A single phenylalanine, the only one in its chain, sits between an isoleucine and a proline in a loop near the end of our target, the cytoplasmic chaperone TorD from Psychrobacter. The sequence used here may cover just one domain of the protein. The binder is a nanobody, numbered sequentially along its chain, as is the target. Every structure below, and every verdict on whether binding rises, falls or holds, comes from computation rather than measurement.

Target: MREIDKLLSPLEALQKAVETAGGQTELAKSIDPNQEKLKQQNIWNWLNRDKKTSAKWVVKVSQATGVSCHELRPDIFPEPANDPSNQQDLA

Starting nanobody: DVQLVESGGGLVQAGGSLGLSCAASGTTFEPLLVGWYRQAPGKQREMVATSPIALSANYADSAKGRFTISRDNAKNTVYLQMNSLKPEDTAVYYCNYIFLDDDENILNYWGQGTQVTVSS

A model of the two together, with the target as the first chain:
Amino acid sequence: MREIDKLLSPLEALQKAVETAGGQTELAKSIDPNQEKLKQQNIWNWLNRDKKTSAKWVVKVSQATGVSCHELRPDIFPEPANDPSNQQDLA
Amino acid sequence: DVQLVESGGGLVQAGGSLGLSCAASGTTFEPLLVGWYRQAPGKQREMVATSPIALSANYADSAKGRFTISRDNAKNTVYLQMNSLKPEDTAVYYCNYIFLDDDENILNYWGQGTQVTVSS
């Protein structure tokens, strides 16, 4: 009843994704195991500078963590049609 | 200079099937999100199905189990297979492509629409 109607901010969704992965380094490794293109510092910049997941990486963050693209970047993915809740079933 | 070419619409009897396609040209960017929307006379445009790149498709409740979105990224083409069609599926169907350019700008394109008419 409470909070179920509130969409997380892009920053809050990114924080949830980082927590699900086990940390910034763990998220970077889950997406790019060799860390040639995505490193912990990139994720630190998303959290602290941009306050949102990079558009280039949002799909891969969603794949790695189960946090939906709609939650991460609602400006790009405005339709949550297959998820009756934005807050459920994180891996 | 992106152009979307929709095809596959028409008249079909209730219970029948139709396949729609929408090819995007004029870009080398891979789309982040493709989808199909529809608008019946006097109603608002509504989502039917969307397909984020590399993720599971999303369907409106009215489409689940009957419609299938698919995409061919090499041809930059999205498809909608519609089965078990009902008169209430009658609408203009629009394809939608969302791209990310080299500067990370979000580019949103719509087709001009194709009519689907389901007779009872």
């Amino acid at each position: 009843m409470r909070e179920i109607d509130k969409l997380l901010s892009p920053l809050e969704a990114l924080q949830k994704a980082v927590e699900t992965a086990g940390g910034q380094t763990e998220l970077a490794k889950s997406i790019d195991p060799n860390q040639e293109k995505l490193k912990q510092q990139n994720i630190w910049n998303w959290l602290n500078r941009d306050k949102k997941t990079s558009a280039k990486w949002v799909v891969k963050v969603s794949q790695a963590t189960g946090v939906s693209c709609h939650e991460l970047r609602p400006d790009i993915f405005p339709e949550p049609a297959n998820d009756p809740s934005n807050q459920q079933d994180l891996a | 200079d992106v152009q979307l070419v929709e095809s596959g619409g028409g008249l079909v009897q209730a219970g029948g099937s139709l396949g729609l396609s929408c090819a995007a040209s004029g870009t080398t960017f891979e789309p982040l999100l493709v989808g199909w929307y529809r608008q019946a006379p006097g109603k608002q445009r509504e989502m039917v199905a969307t397909s984020p790149i590399a993720l599971s498709a999303n369907y409106a409740d009215s489409a689940k189990g009957r419609f299938t979105i698919s995409r061919d990224n090499a041809k930059n083409t999205v498809y909608l297979q519609m089965n078990s069609l009902k008169p209430e599926d009658t609408a203009v169907y629009y394809c939608n492509y969302i791209f990310l350019d080299d500067d990370e700008n979000i580019l949103n394109y719509w087709g001009q629409g194709t009519q689907v008419t389901v007779s009872s």

In the starting model, the nanobody's Leu33 (CDR1) rests on that phenylalanine, TorD's Phe77. From CDR2, Ile53 and Leu55 meet the target's Val59, while CDR3 sets Leu100 against target Ala55 and Lys56, and Ile106 against target Ile76. Each step makes substitutions in the current lead, beginning with this design, and is compared with it.

Is the interaction with the target likely to be reinforced by L33N and S56G?

Prediction: yes, likely reinforced. Asn33 keeps leucine's contact with TorD's Phe77 and adds a hydrogen bond to the backbone of target Ile76, something a hydrocarbon side chain cannot do. Position 56, in CDR2, has no steady contact either way. The pose shifts, bringing the binder's Leu32 and Ile98 onto Ile76, while its Ile53 and Tyr59 loosen their hold. The new bond plausibly helps, though it is not tested alone. This becomes the current lead.

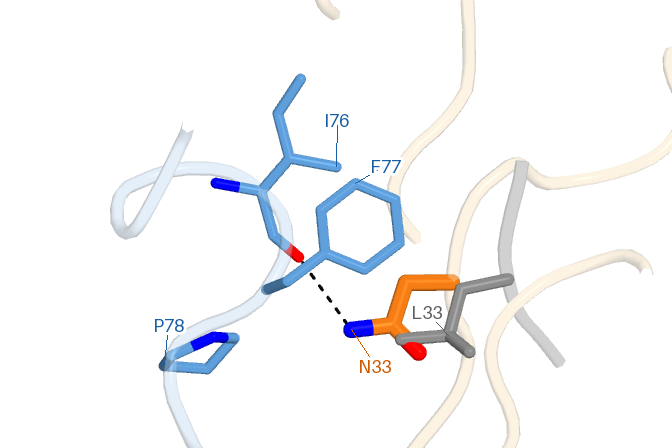
L33N beside target Ile76, Phe77 and Pro78, with the old side chain gray, the new one orange and target residues blue. These views use one predicted model apiece and draw its polar contacts as dashes; the text follows the consensus of the predictions, so the two can differ.

Do L32T and L55P weaken or strengthen the predicted association?

Prediction: they weaken it greatly, and no reliable pose emerges. In the lead, Leu32 covers target Ile76 and Leu55 touches target Cys69. Threonine offers less greasy surface and proline constrains the backbone, so either could be responsible. The lead stays.

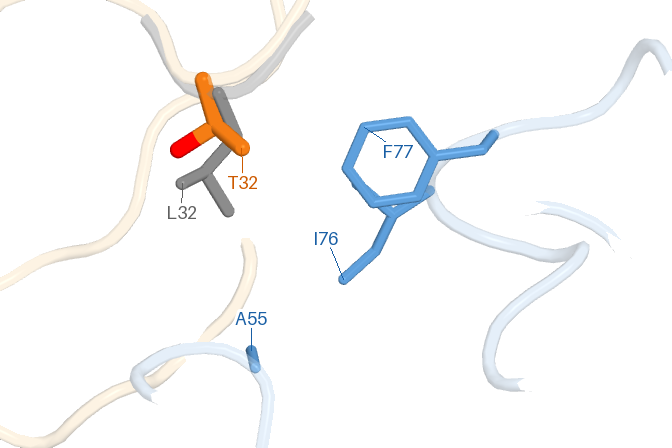
L32T, overlaid on the earlier pose, near target Ala55, Ile76 and Phe77.

Before ordering N33A with I98V, should we expect binding to suffer?

Prediction: yes, badly, with no dependable placement on the target. Alanine cannot make Asn33's hydrogen bond, and valine shortens a CDR3 side chain that leans on TorD's Ile76. Both may loosen the hold on the same residue, and neither is kept.

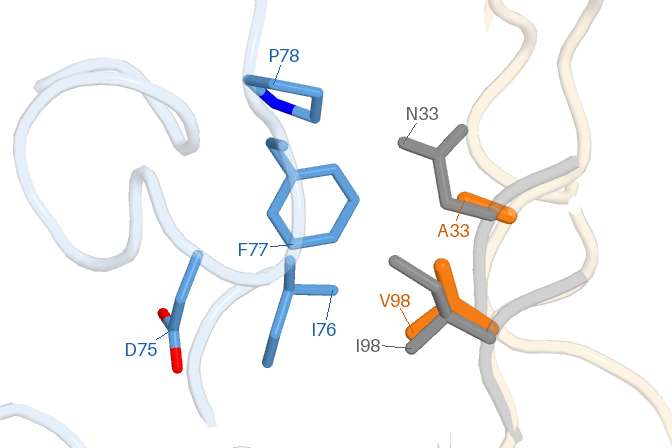
N33A and I98V, overlaid on the earlier pose, near target Ile76 and Phe77.

Would N33L and N58R strengthen the modelled grip?

Prediction: no, the grip weakens and the pose becomes uncertain. Restoring leucine removes the side chain that bonds to target Ile76, while a long, charged arginine replaces the CDR2 asparagine lying against target Asn82. The lead is unchanged.

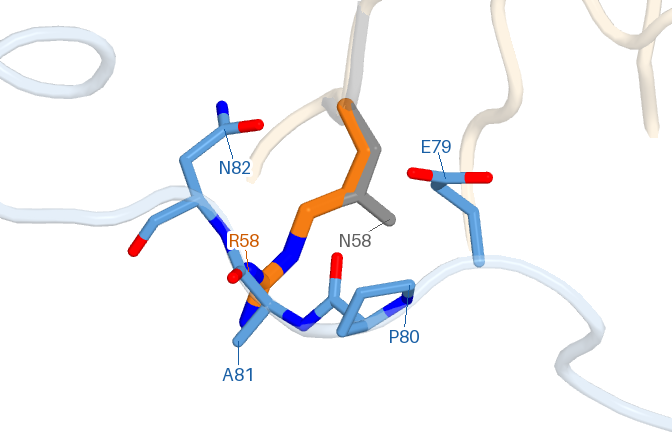
N58R, overlaid on the earlier pose, near target Glu79, Pro80 and Asn82.

Do I53P and Y59M favour or disfavour predicted binding?

Prediction: they favour it. The old CDR2 side chains only graze TorD's Val59 and Asn82, and their replacements make no steady contact. The gains appear nearby, where the binder's Ala54 settles on target Val59 and its Leu55 on Phe77. Proline may steady a useful loop shape. Both substitutions carry forward.

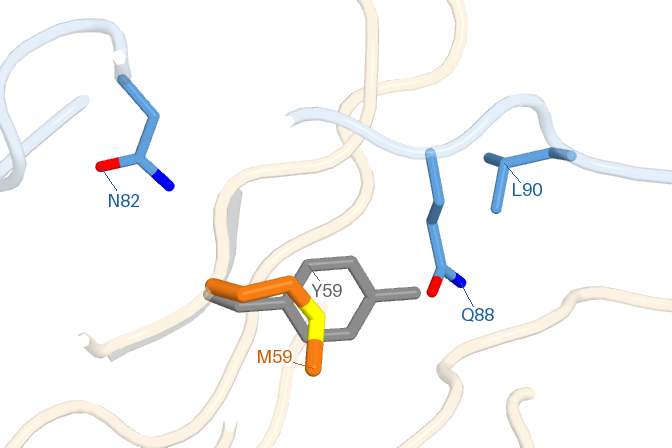
Y59M near target Asn82, Gln88 and Leu90.

Is the N58Q, M59L, I98N variant predicted to be a stronger binder than the current lead, or a weaker one?

Prediction: a much weaker one. Positions 58 and 59 have little contact before and none that lasts afterwards. Polar Asn98 only brushes target Ile76, which isoleucine packs against, making it the natural suspect. The pose moves, with the binder's Tyr37 reaching target Pro78 and its Leu100 leaving Ala55. The variant is dropped.

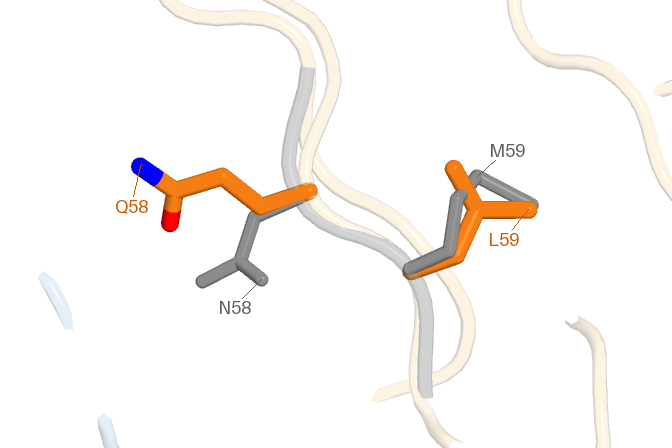
N58Q and M59L, with the old binder overlaid on the new pose and no target residue close enough to draw.

Are P52I and A57S likely to reinforce the interaction?

Prediction: no, they likely undermine it. Proline at 52 touches TorD's Phe77, whereas isoleucine also reaches its Val59 and Cys69, and Ser57 gains a backbone hydrogen bond to target Asn82. However, the binder's Leu55 trades Cys69 and Phe77 for Val59 and Gln63, and its Ala54 slips off Val59. The original CDR2 packing seems worth more than the additions, and the lead holds.

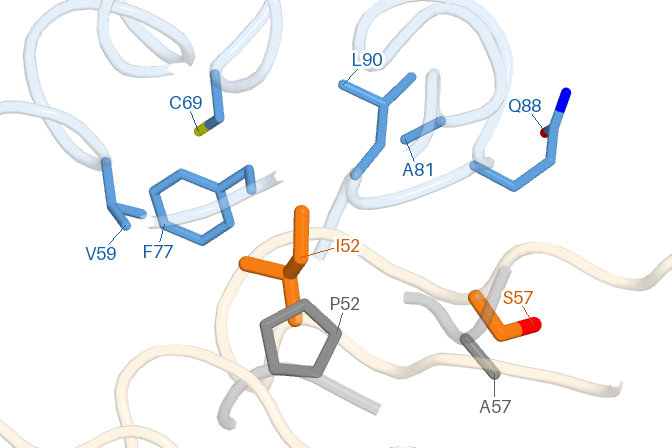
P52I and A57S near target Val59, Cys69, Phe77 and Ala81.

Does combining N33Q, T50S and L100A weaken or strengthen the modelled association?

Prediction: it weakens it. Glutamine, one carbon longer than asparagine, still touches target Phe77 but misses the bond to Ile76, suggesting that reach matters. Ala100 keeps target Ala55 but loses Lys56, and position 50 stays out of steady contact. In the shifted pose, the binder's Leu55 again leaves Cys69 and Phe77. Nothing is kept.

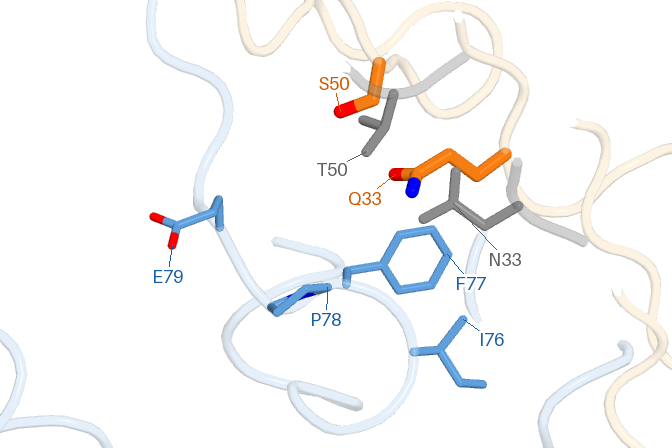
N33Q and T50S near target Ile76, Phe77, Pro78 and Glu79.

Before ordering P31L, T50D and I106V, should we expect them to hurt binding?

Prediction: no, they help a great deal. Position 31 in CDR1 has no steady contact before or after, Asp50 in CDR2 just grazes target Pro78, and Val106 keeps target Ile76 while giving up Ala55. The framework's Met47 gains Pro78, and the binder's Leu100 loses Ala55. These small changes do not explain so large a gain. All three enter the current lead.

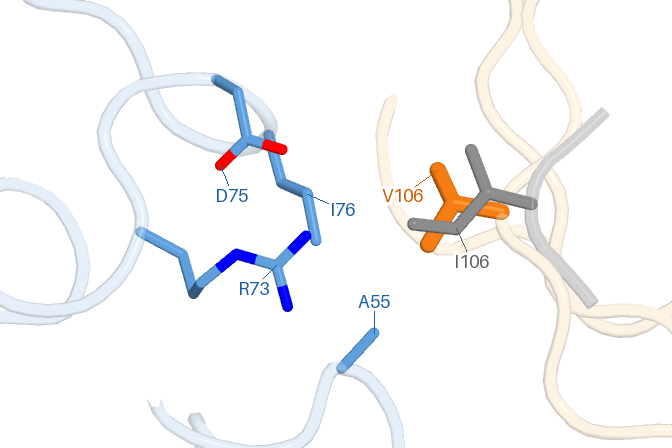
I106V near target Ala55, Arg73, Asp75 and Ile76.

Would M59F and L100I tighten the predicted grip?

Prediction: no, they loosen it. Phenylalanine skims target Pro80 just as methionine does, and Ile100 adds target Ala55 to leucine's contact with Lys56. The binder's Met47 does lose target Glu79, but the contacts give no clear cause. The lead stands.

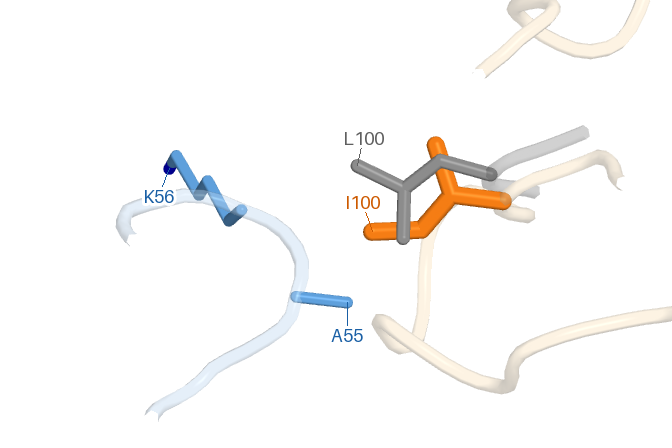
L100I beside target Ala55 and Lys56.

Are L32K and D50E expected to favour binding or disfavour it?

Prediction: they strongly disfavour it. Lys32 abandons leucine's packing on target Ile76 and bonds to the backbone of target Ala55 instead. The longer Glu50 only brushes TorD's Phe77 to Glu79, and as the pose shifts, the binder's Met47 loses Pro78. One hydrogen bond is probably poor payment for the lost nonpolar contacts. Both are discarded.

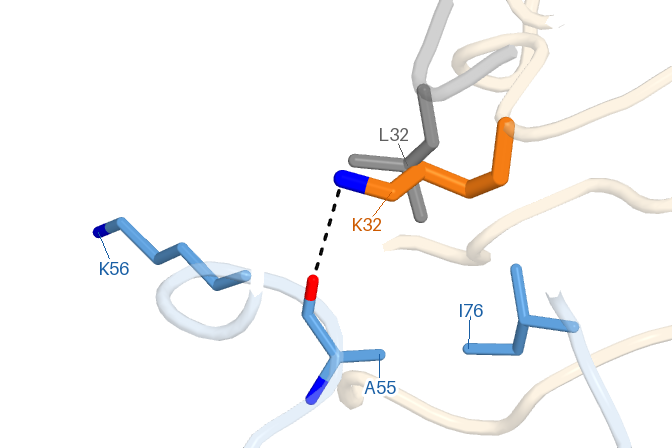
L32K near target Ala55, Lys56 and Ile76.

Which better describes the modelled N33I, V106L variant, a stronger binder or a weaker one?

Prediction: a far weaker one, without a trustworthy pose. Isoleucine cannot supply Asn33's bond to target Ile76, and leucine reshapes another contact with that residue. Since the similarly sized isoleucine serves at 106 in earlier leads, position 33 is the likelier cause. The lead remains.

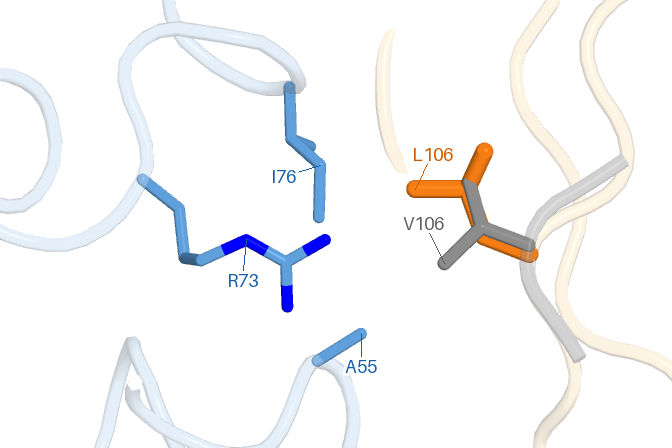
V106L, overlaid on the earlier pose, near target Ala55, Arg73 and Ile76.

Is the interaction likely to be reinforced by L32V, P52M and L100E?

Prediction: no, it is severely undermined, and no convincing complex forms. The lead's residues here pack on TorD's Ile76, Phe77 and Lys56, respectively. Glutamate might in principle pair with that lysine, but any benefit goes unseen with three packing contacts altered together. The set is rejected.

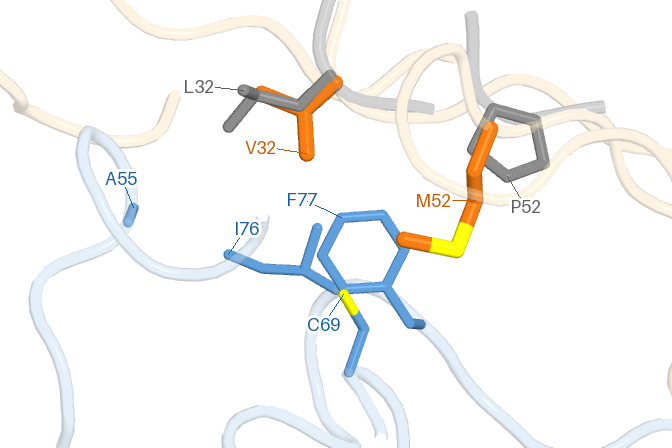
L32V and P52M, overlaid on the earlier pose, near target Cys69, Ile76 and Phe77.

Do L32M and N33S weaken or strengthen the computed association?

Prediction: they weaken it sharply, leaving the pose unresolved. Both positions hold target Ile76 in the lead. Methionine is greasy but lacks leucine's branched shape, and serine may be too short to reach the backbone. The lead keeps its place.

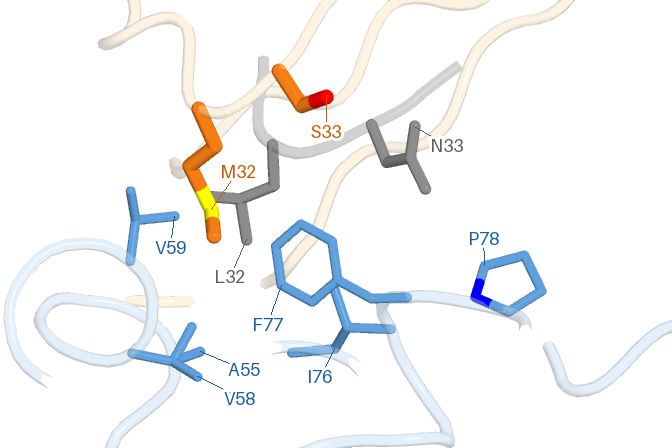
L32M and N33S near target Ala55, Ile76 and Phe77.

Before ordering L32P with N58Y, should we expect a cost to binding?

Prediction: yes, a heavy one, with no credible pose. Proline removes leucine's reach toward target Ile76 and may bend CDR1, while tyrosine puts a bulky ring where Asn58 meets target Pro80. Neither goes forward.

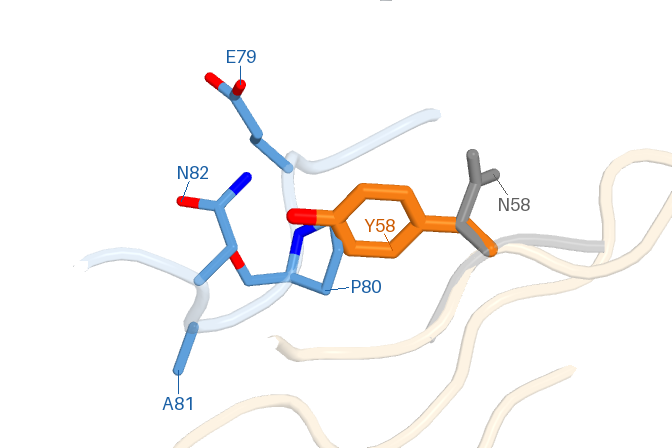
N58Y, overlaid on the earlier pose, near target Glu79, Pro80 and Ala81.

Would A54G, I98M and E104K strengthen the predicted grip?

Prediction: no, they weaken it greatly. Glu104 in CDR3 forms a salt bridge with TorD's Lys56, whereas the like-charged lysine makes no steady contact. Gly54 swaps packing on target Val59 for a backbone bond to Gln63, the binder's Leu55 leaves Phe77, and Met98 still touches target Ile76. The broken charge pair probably contributes. The lead is retained.

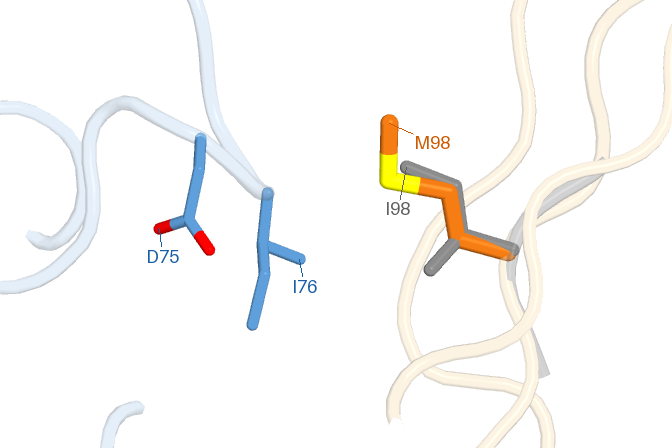
I98M beside target Asp75 and Ile76.

Do L32W and N33K favour or disfavour modelled binding?

Prediction: they disfavour it heavily, and the binder finds no reliable position. Tryptophan is much bulkier than the leucine on target Ile76, and lysine is longer than the bonding asparagine and charged as well. The pair likely fits poorly and is set aside.

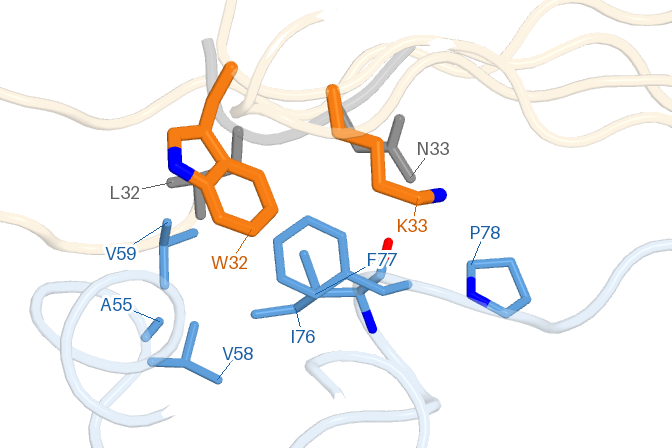
L32W and N33K, overlaid on the earlier pose, near target Ala55, Ile76 and Phe77.

Is the L32D, N33S, V106E variant expected to be a stronger binder or a weaker one?

Prediction: a far weaker one, whose pose cannot be trusted. All three original residues engage target Ile76. Two become acids, which would be costly to bury against an isoleucine, and the third is shortened. The lead is unaffected.

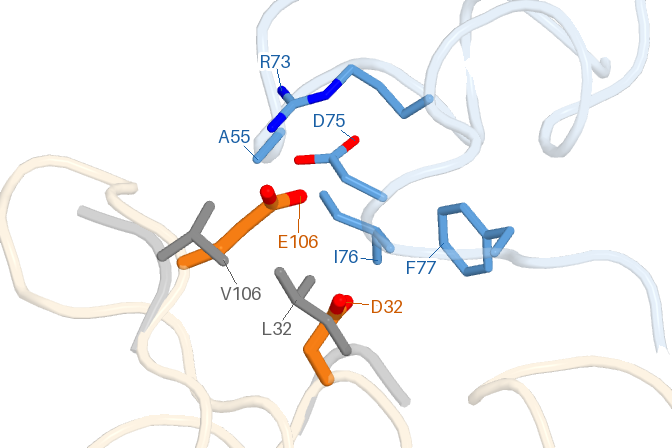
V106E and L32D, overlaid on the earlier pose, near target Arg73, Asp75 and Ile76.

Are P52F and E104V likely to reinforce the interaction?

Prediction: no, they likely undermine it severely. Phe52 touches target Phe77 as proline does, but Val104 loses both the packing and the salt bridge with target Lys56, and the pose shifts. Losing that bridge, with or without a charge reversal, may be costly, though the larger ring could share the blame. Neither is adopted.

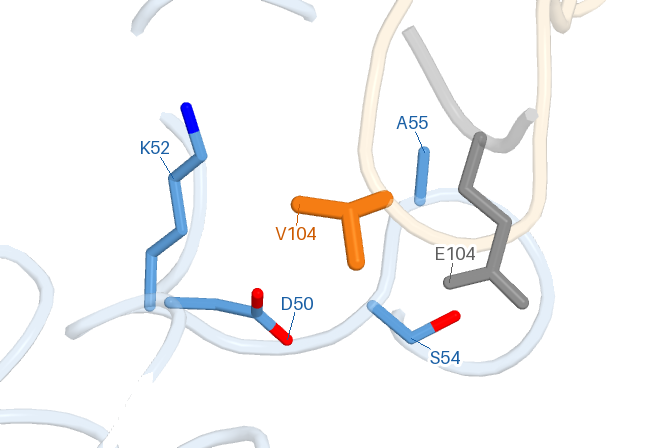
E104V near target Asp50, Lys52, Ser54 and Ala55, with the old binder overlaid on the new pose.

The best design is therefore the lead from the ninth step, carrying P31L, L33N, T50D, I53P, S56G, Y59M and I106V. It is predicted to bind far better than the start, with a confidently modelled interface.

Final nanobody: DVQLVESGGGLVQAGGSLGLSCAASGTTFELLNVGWYRQAPGKQREMVADSPPALGANMADSAKGRFTISRDNAKNTVYLQMNSLKPEDTAVYYCNYIFLDDDENVLNYWGQGTQVTVSS

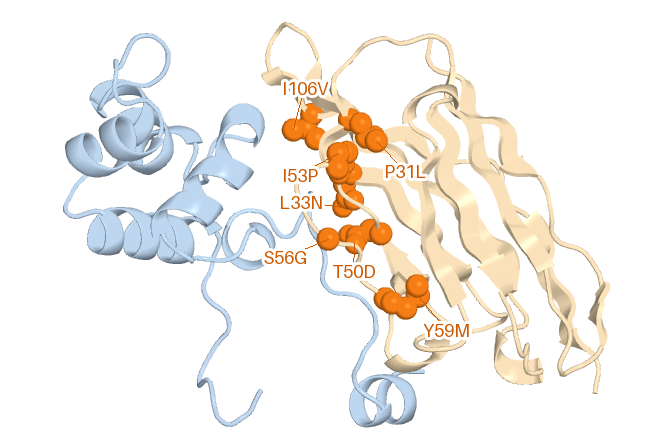
The final complex, with the target pale blue, the binder pale orange and side chains that differ from the start as orange spheres.

The predictions favour a binder built around TorD's Ile76 and Phe77. Ile76 takes medium-sized nonpolar side chains, the binder's Leu32, Ile98 and Val106, plus a hydrogen bond to its backbone from Asn33. Phe77 is covered by the binder's Pro52 and Leu55, with the latter also reaching target Cys69 and neighbouring Ala54 resting on target Val59. The target's Lys56 suits Leu100 for packing and an acid, Glu104, for its charge. Along the outer loop, the binder's Met47, Asn58 and Asp61 meet target residues from Pro78 to Asn82.

The predictions argue against replacing Leu32 or Asn33, putting charges against Ile76's side chain, removing the acid at 104, or pulling Leu55 off Phe77, even in exchange for new contacts. Because substitutions always come in groups here, each of these preferences is an inference from the pattern across variants.